Scientist: The target is a bacterial protein with a SnoaL-like domain, and the site is a patch of helices and neighboring loops. The binder is a nanobody, numbered sequentially rather than by an antibody scheme.

Target sequence: MRRKIIEQFVEAINQQNVPQLIEMMAEDFQFIDTYGKSENKEAMKSGWPGYFEWFPDYQIEIEEYLANESCAVLIGRASGSYLGQAEKQWALPAAWKVVAADQQIKIWQVFCDSKKQLDSMK

Starting nanobody: QWQLVESGGGLVQAGGSLRLSCTASGFTFPSSQMGWYRQTAGNEREWVAWIASSGWAMYADSVKGRFTISRDNAKNTVYLQMNSLKPEDTAVYYCAAVERRGRRGRYNEYWGQGTPVTVSS

Folding the sequences together gives this model.
């Protein structure tokens, strides 16, 4: 059950389905970026559409799913293109710590070296 | 005819603050992404901050925690609040805008003339 919910959340990200992402986020949801900065559900109502505005073709590919009693870790790759432009394409290895409960996502934490992504915006 | 007009630059002591403004006209500001770049002599222009039309913001590592980008759609204005300024923040600061022109992949880029900021030690 927890894995299925997490996979549905990843699919919603890959479809840029903002309404479904918001529905699946718990009221105490936290997005935590690679620098440790936390954003709550209200902030991420703007954050998801803003991020997809920058990277409208953003994709996550999950290669490994690891879990214990309290959380899951996804290991894989992320990719996108700044404003959808082929010459501004980036791809990078990434990991995500995910906490899910009650059919919802409570924590989505990203670990990556974002240099290539940020450099595409130059 | 579009326009981006920066203001608020100047000379400031290290540790001080400045607030840059950029007022836009001649394009659809509320649906546009806005941002700030800076350039020092002899170097490439570097990204400082972006703000999406939704209000979501992103920052270069060198300014995180010190700079804040914000927008006021009613005034067609984007701001950069610069706190805890350092001599290495000395640069010409440029306002930039990206206006989407219909379908994905079509956009216009607009650039201001720049506003100089000097941070003295």
């Amino acid at each position: 059950m927890r894995r299925k919910i997490i996979e549905q959340f990843v699919e919603a990200i890959n479809q840029q389905n903002v309404p479904q992402l918001i529905e699946m986020m718990a009221e105490d949801f936290q997005f935590i970026d690679t620098y440790g900065k936390s954003e709550n559900k209200e902030a991420m109502k703007s954050g998801w559409p803003g991020y997809f505005e920058w990277f409208p073709d953003y994709q996550i590919e999950i290669e490994e799913y690891l879990a214990n009693e309290s959380c899951a870790v996804l290991i894989g790759r992320a990719s996108g293109s700044y404003l959808g432009q082929a010459e501004k394409q980036w791809a990078l290895p990434a990991a995500w710590k995910v906490v899910a409960a009650d059919q919802q996502i409570k924590i989505w934490q990203v670990f990556c070296d974002s240099k290539k992504q940020l450099d595409s915006m130059k | 005819q579009w326009q981006l007009v920066e203001s608020g630059g100047g000379l400031v002591q290290a540790g001080g603050s400045l607030r840059l403004s950029c007022t836009a006209s001649g394009f659809t500001f509320p649906s546009s992404q806005m941002g700030w770049y800076r350039q020092t002599a002899g170097n490439e222009r570097e990204w400082v901050a972006w703000i999406a039309s939704s209000g979501w913001a992103m920052y270069a590592d060198s300014v995180k925690g010190r700079f804040t980008i914000s927008r006021d759609n009613a005034k067609n204005t984007v701001y950069l609040q610069m706190n805890s300024l350092k001599p290495e923040d000395t640069a010409v600061y440029y306002c930039a805008a990206v206006e989407r022109r219909g379908r994905r992949g079509r956009y216009n880029e607009y650039w201001g003339q720049g506003t100089p900021v000097t941070v003295s030690s």

How do they meet?

Colleague: Nothing here is measured: the structures and each mutation's effect come from a computer model of the interface. The nanobody's CDR2 loop lies against target Ser46, Gly47, Gly50, Glu53 and Trp54. Its framework meets target Tyr35, Leu118 and Met121, and CDR3 reaches target Leu83 and Gln85. Each step mutates the best nanobody so far, the parent, and is compared with it.

Scientist: What does Ala52→Val do in CDR2?

Colleague: Predicted binding is weaker. Ala52 rests against target Gly50 and Trp54, and the valine variant cannot be placed reliably. The space probably suits a methyl group better than a branched side chain.

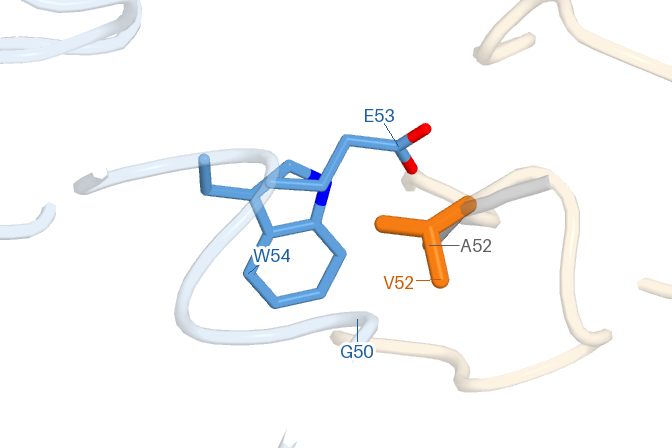
Ala52→Val laid onto the parent's pose, with the old side chain gray, the new one orange, and target Gly50, Glu53 and Trp54 blue. Only one of the repeated predictions is pictured each time, with dashes for its possible hydrogen bonds; a bond that most other predictions lack is treated as absent in the text.

Scientist: And Ser31→Pro/Gln33→Ile/Ala52→Thr, across CDR1 and CDR2?

Colleague: It ranks lower. Ser31 has no regular partner, while Gln33 touches target Glu53 and hydrogen-bonds to target Trp54. The variant's position is uncertain. Threonine branches like valine, so crowding at position 52 is plausible, but the three effects cannot be separated.

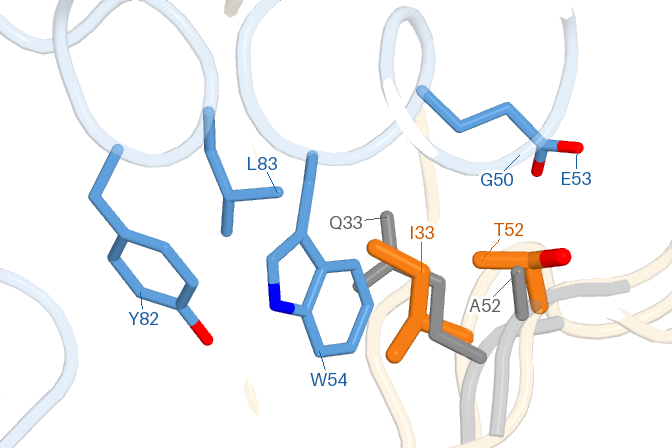
Gln33→Ile and Ala52→Thr beside target Gly50, Glu53 and Trp54.

Scientist: What about Ser31→Asp/Val98→Leu/Arg104→His, in CDR1 and CDR3?

Colleague: That underperforms in silico. In the parent, Val98 leans on target Leu83, and Arg104 only grazes target Pro56 and Asp57. No dependable complex emerges for the variant, leaving the cause unclear.

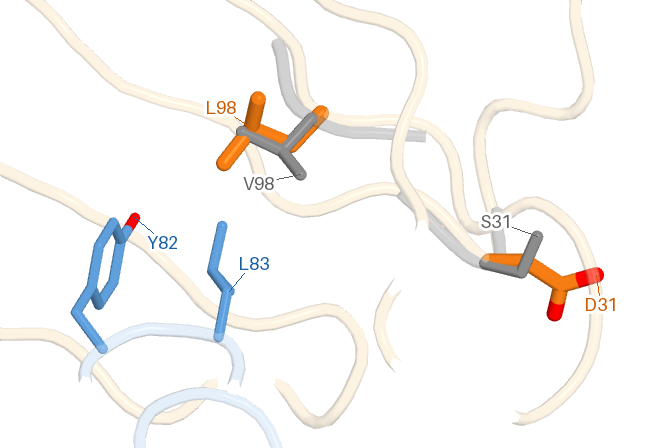
Val98→Leu and Ser31→Asp, with target Tyr82 and Leu83.

Scientist: How does Ser53→Thr/Ser54→Thr/Arg100→Tyr fare, in CDR2 and CDR3?

Colleague: It ranks about level, so the parent stays. Thr53 keeps serine's hydrogen bonds to target Glu53 and adds packing there. Thr54 gains contact with target Pro49, but its backbone no longer bonds to target Ser46. Tyr100 reaches target Leu83, where arginine has no lasting contact. Extra contacts need not bring a net gain.

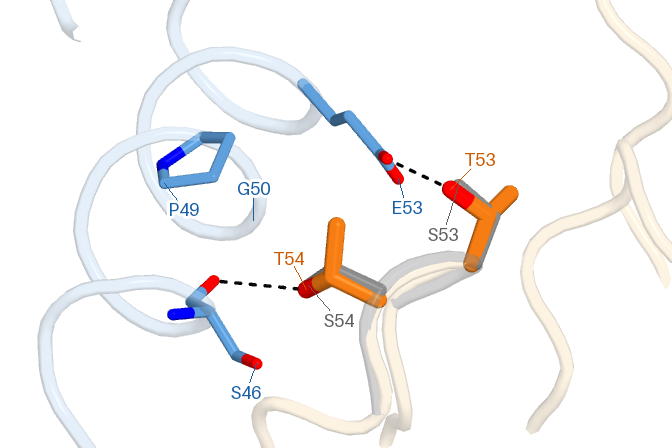
Ser54→Thr and Ser53→Thr near target Ser46, Pro49, Gly50 and Glu53.

Scientist: What happens with Gln33→Val alone?

Colleague: Predicted affinity decreases. Glutamine lies against target Glu53 and Trp54, bonding to the latter, whereas valine yields no trustworthy arrangement. In this parent, the shorter side chain may offer too little to replace those contacts.

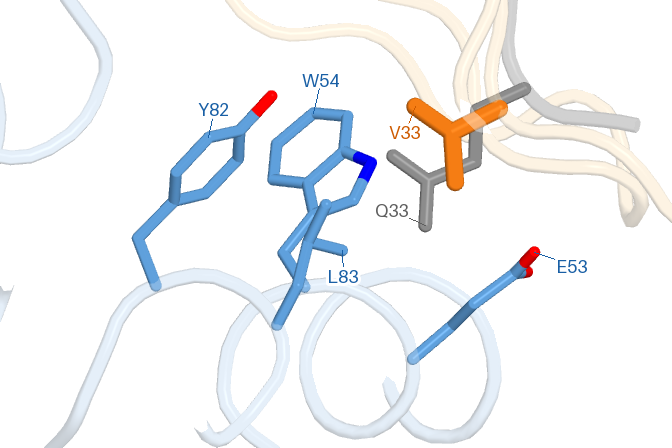
Gln33→Val with target Glu53, Trp54, Tyr82 and Leu83.

Scientist: And Ser53→Arg/Ser54→Thr/Tyr107→Phe, in CDR2 and CDR3?

Colleague: By the model, it is less likely to bind. The serines hydrogen-bond to target Glu53 and Ser46, and Tyr107 rests on target Leu83 and Gln85. The new contacts are unresolved. Arginine could pair with glutamate in principle but may be too bulky here, though this step does not isolate it.

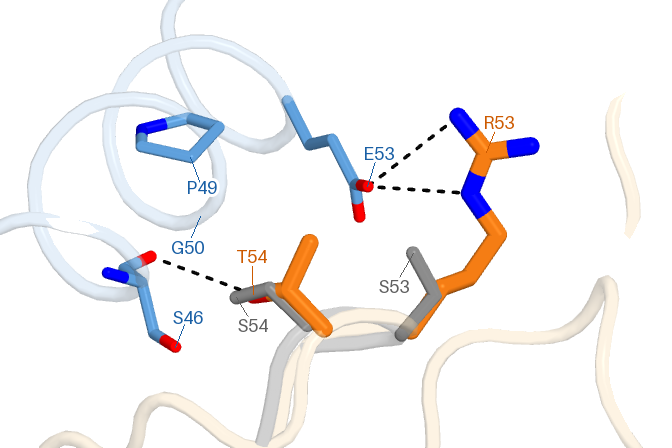
Ser54→Thr and Ser53→Arg beside target Ser46, Pro49, Gly50 and Glu53.

Scientist: What does Trp56→Tyr do in CDR2?

Colleague: Predicted binding is essentially unchanged, and tryptophan stays. It spans target Ser46, Gly47, Gly50 and Trp54, of which tyrosine keeps Gly47 and Trp54. Binder Gln33 also stops packing against target Trp54. The large ring's full coverage appears dispensable.

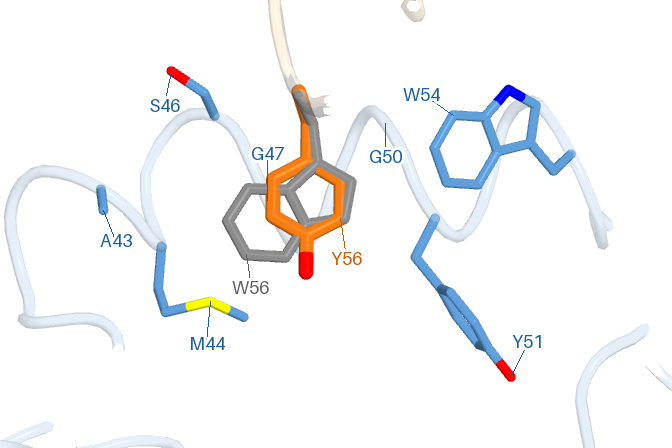
Trp56→Tyr with target Ser46, Gly47, Gly50 and Trp54.

Scientist: And Trp56→Glu?

Colleague: That ranks lower. The ring lying along the target helix is gone, and the model finds no convincing placement. A likely reason is that glutamate's charge is costly to shield from water against this uncharged surface.

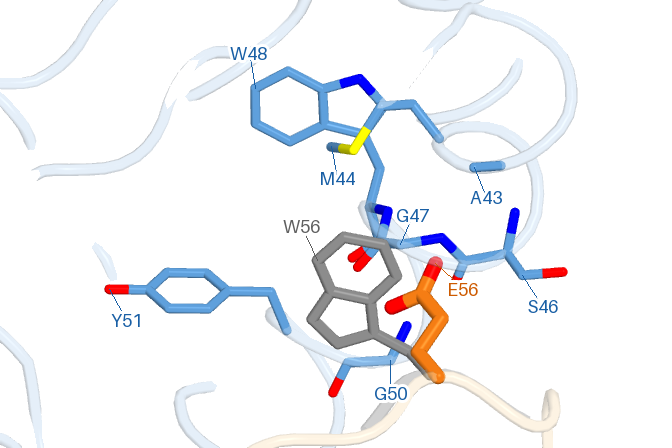
Trp56→Glu laid onto the parent's pose, near target Met44, Ser46, Gly47 and Gly50.

Scientist: What about Trp50→Gln, at the start of CDR2?

Colleague: Predicted affinity increases, making this the new parent. Like tryptophan, glutamine sits against target Trp54 and Met121, but it adds a hydrogen bond to target Tyr82. Its slim, flexible side chain seems to preserve the packing while giving a polar group among those nonpolar surfaces a partner.

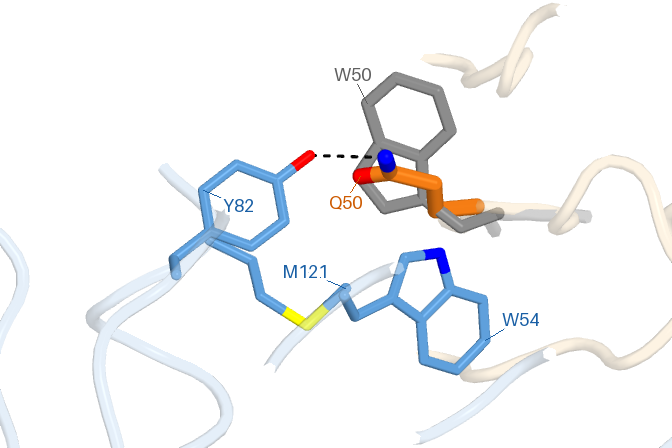
Trp50→Gln among target Trp54, Tyr82 and Met121.

Scientist: With Gln50 in place, what does Arg104→Lys do in CDR3?

Colleague: The rank is about the same, and the mutation is not kept. Neither side chain holds a consistent target contact, which fits a neutral swap of positive charges. Binder Ser54 gains a hydrogen bond to the backbone of target Gly50, without evident benefit.

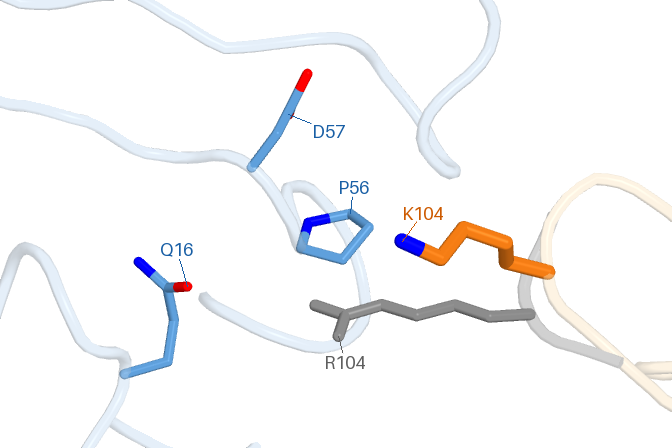
Arg104→Lys with target Gln16, Pro56 and Asp57.

Scientist: How about Ile51→Leu/Ser54→Gly/Tyr107→Thr, in CDR2 and CDR3?

Colleague: Predicted binding weakens. Either residue at position 51 only brushes target Trp54. Glycine gives up serine's packing and hydrogen bond at target Ser46, while threonine loses tyrosine's contact with target Leu83 and just skims target Gln85. Either loss could matter, as could the change at 51.

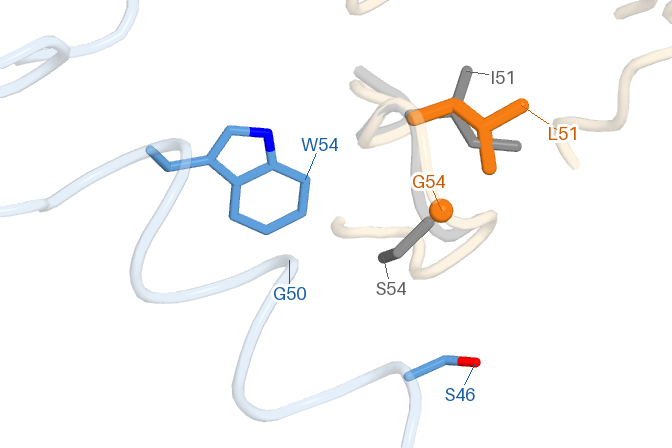
Ser54→Gly and Ile51→Leu with target Ser46, Gly50 and Trp54.

Scientist: And Ile51→Trp by itself?

Colleague: It underperforms the parent in silico. Tryptophan, like isoleucine, hardly reaches target Trp54, and binder Ser54 even gains contacts with target Pro49 and Gly50. The contacts do not explain the drop; perhaps the bulky ring strains the nanobody itself.

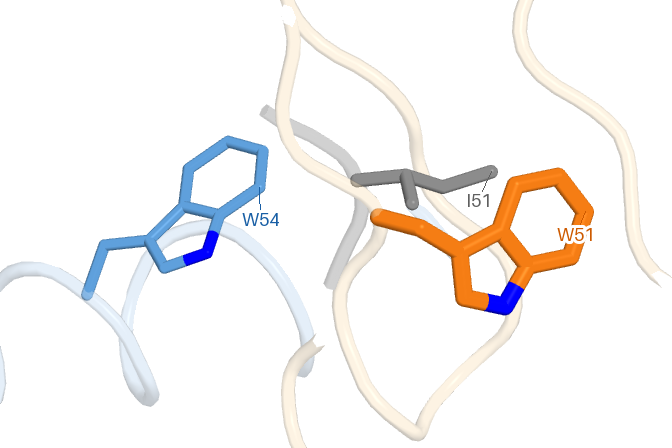
Ile51→Trp beside target Trp54.

Scientist: What comes of Ser53→Ala/Met58→Tyr/Tyr107→Leu, in CDR2 and CDR3?

Colleague: It ranks far lower. Alanine lacks the hydroxyl that bonds to target Glu53. A rigid ring replaces the pliable methionine nestled among target Trp54, Leu118 and Met121, and leucine replaces the ring on target Leu83. Disturbing three contact points together may be why no credible complex forms in the model.

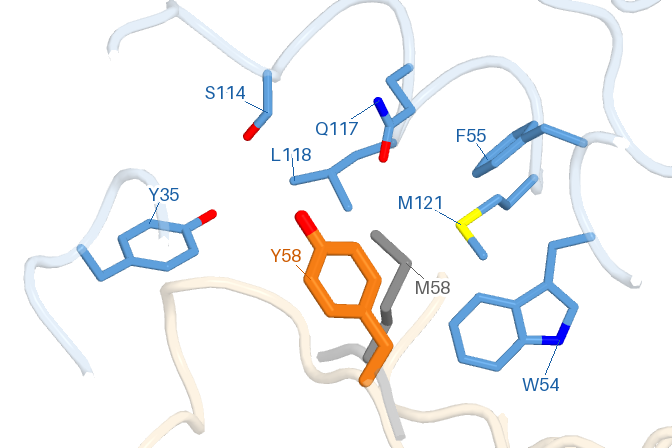
Met58→Tyr with target Tyr35, Trp54, Leu118 and Met121.

Scientist: And Gln33→Val/Gln50→Val/Ser54→Leu, in CDR1 and CDR2?

Colleague: Predicted affinity falls. All three positions still touch the target, but lose their respective hydrogen bonds to its Trp54, Tyr82 and Ser46. Elsewhere, binder Tyr107 shifts from target Leu83 to Gln85, and target Leu118 trades packing with binder Met58 for a hydrogen bond with binder Trp47. Nonpolar contact apparently cannot replace all three polar side chains at once.

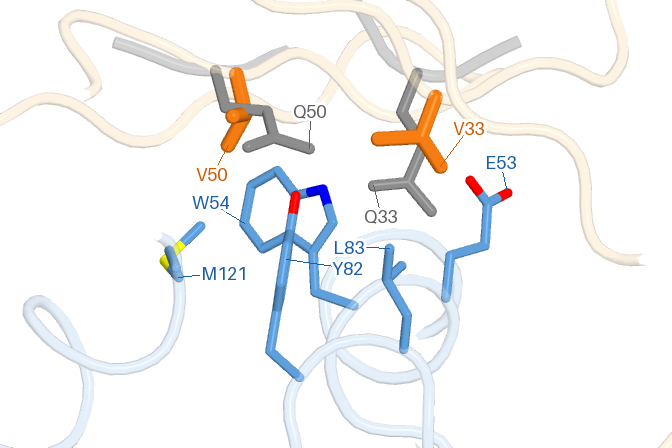
Gln50→Val and Gln33→Val near target Glu53, Trp54, Tyr82 and Met121.

Scientist: What about Gln33→Tyr/Ala57→Lys/Val98→Leu, one in each CDR?

Colleague: The model makes it far less likely to bind. Ala57 and Val98 have only glancing contact with target Trp54 and Leu83, respectively, whereas Gln33 sits directly on target Glu53 and Trp54. The variant has no reliable placement. Every replacement is larger, so crowding is possible, but none can be singled out.

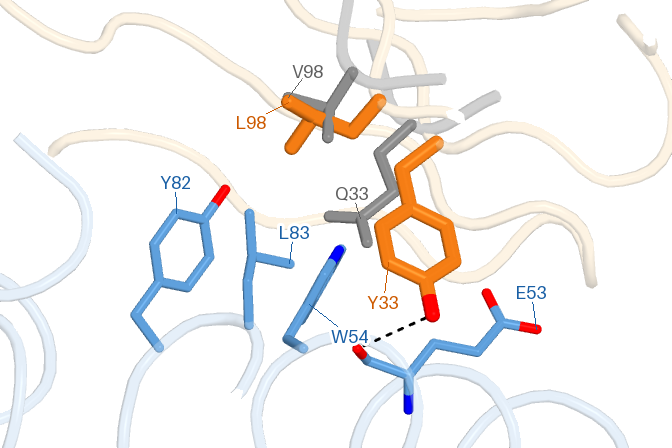
Gln33→Tyr and Val98→Leu with target Glu53, Trp54, Tyr82 and Leu83.

Scientist: What does Gln33→Ile do alone?

Colleague: Predicted binding is stronger, and Ile33 joins Gln50 in the parent. Isoleucine keeps the packing against target Glu53 and Trp54 but cannot hydrogen-bond to that tryptophan. Binder Gln50 now does so and also bonds to the backbone of target Met121, while binder Met58 loses target Leu118. Gln50 may thus free position 33 to be nonpolar. Both valine variants and the earlier isoleucine variant lack Gln50, which fits that reading, though isoleucine's extra carbon could also matter.

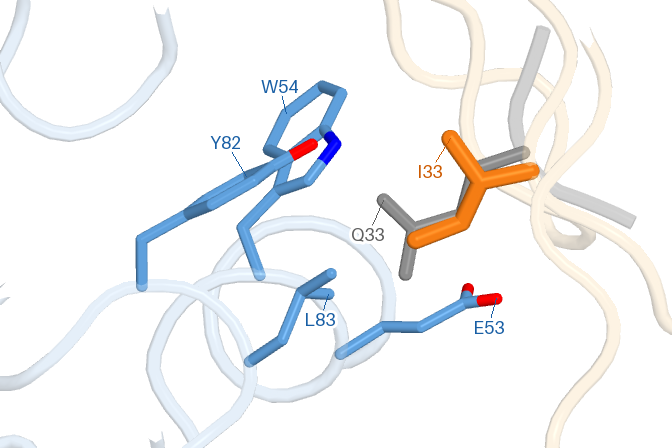
Gln33→Ile beside target Glu53, Trp54, Tyr82 and Leu83.

Scientist: And Ser53→Thr/Trp56→Ala/Gly105→Lys, in CDR2 and CDR3?

Colleague: It outperforms the parent in silico and is carried forward. Thr53 retains the hydrogen bonds to target Glu53 and packs against it, as binder Ile33 ceases to. Trp56 in this parent stretches from target Glu39 to Trp54, and alanine keeps only Trp54. Gly105 scarcely meets target Leu83 and Gly84, whereas lysine lies against Gly84 and bonds to its backbone. Binder Ser54 also gains contacts with target Pro49 and Glu53. Removing the ring may let CDR2 settle while lysine secures CDR3, but the gain belongs to the combination.

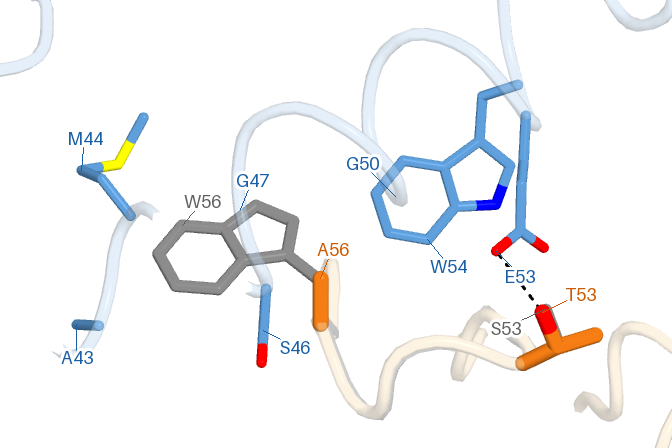
Trp56→Ala and Ser53→Thr with target Ser46, Gly47, Glu53 and Trp54.

Scientist: Which design is best overall?

Colleague: That one, carrying Gln33→Ile/Trp50→Gln/Ser53→Thr/Trp56→Ala/Gly105→Lys. It ranks far higher than the start, and its interface is predicted with confidence.

Final sequence: QWQLVESGGGLVQAGGSLRLSCTASGFTFPSSIMGWYRQTAGNEREWVAQIATSGAAMYADSVKGRFTISRDNAKNTVYLQMNSLKPEDTAVYYCAAVERRGRRKRYNEYWGQGTPVTVSS

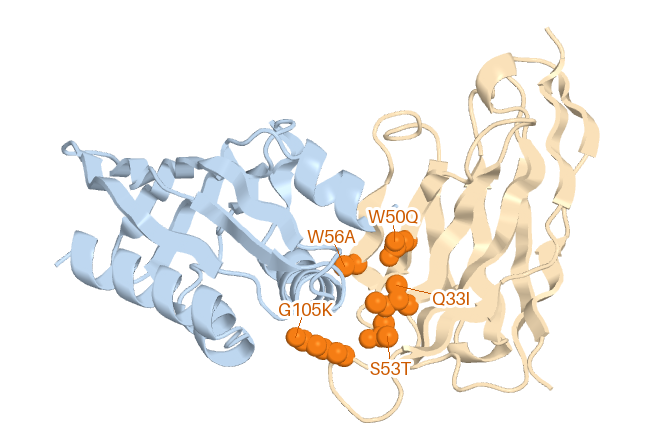
The whole final complex, with the target pale blue, the binder pale orange, and side chains that differ from the start as orange spheres.

Scientist: So what does this target want from a binder?

Colleague: The predictions favor surrounding target Trp54 with modestly sized side chains: binder Gln50, Ala52, Ala56 and Met58. The clearest evidence, from single mutations, supports glutamine at 50, which ends up hydrogen-bonding to target Trp54 and Tyr82, and isoleucine at 33 alongside it.

Along the helix, they favor small hydroxyl-bearing residues at binder positions 53 and 54, bonding to target Glu53 and Ser46. At the edges, binder Tyr107 covers target Leu83, and binder Lys105 reaches the backbone of target Gly84. In the framework, Trp47 rests on target Leu118, Met121 and Lys122, and Asp61 bonds to target Tyr35, though no step tests either.

The predictions argue against valine at binder position 52, tryptophan at 51, a negative charge at 56 and, at least beside binder Trp50, valine at 33. More tentatively, since the mutations come in groups, they disfavor replacing Met58 or Tyr107 and stripping the hydrogen-bonding groups from CDR2.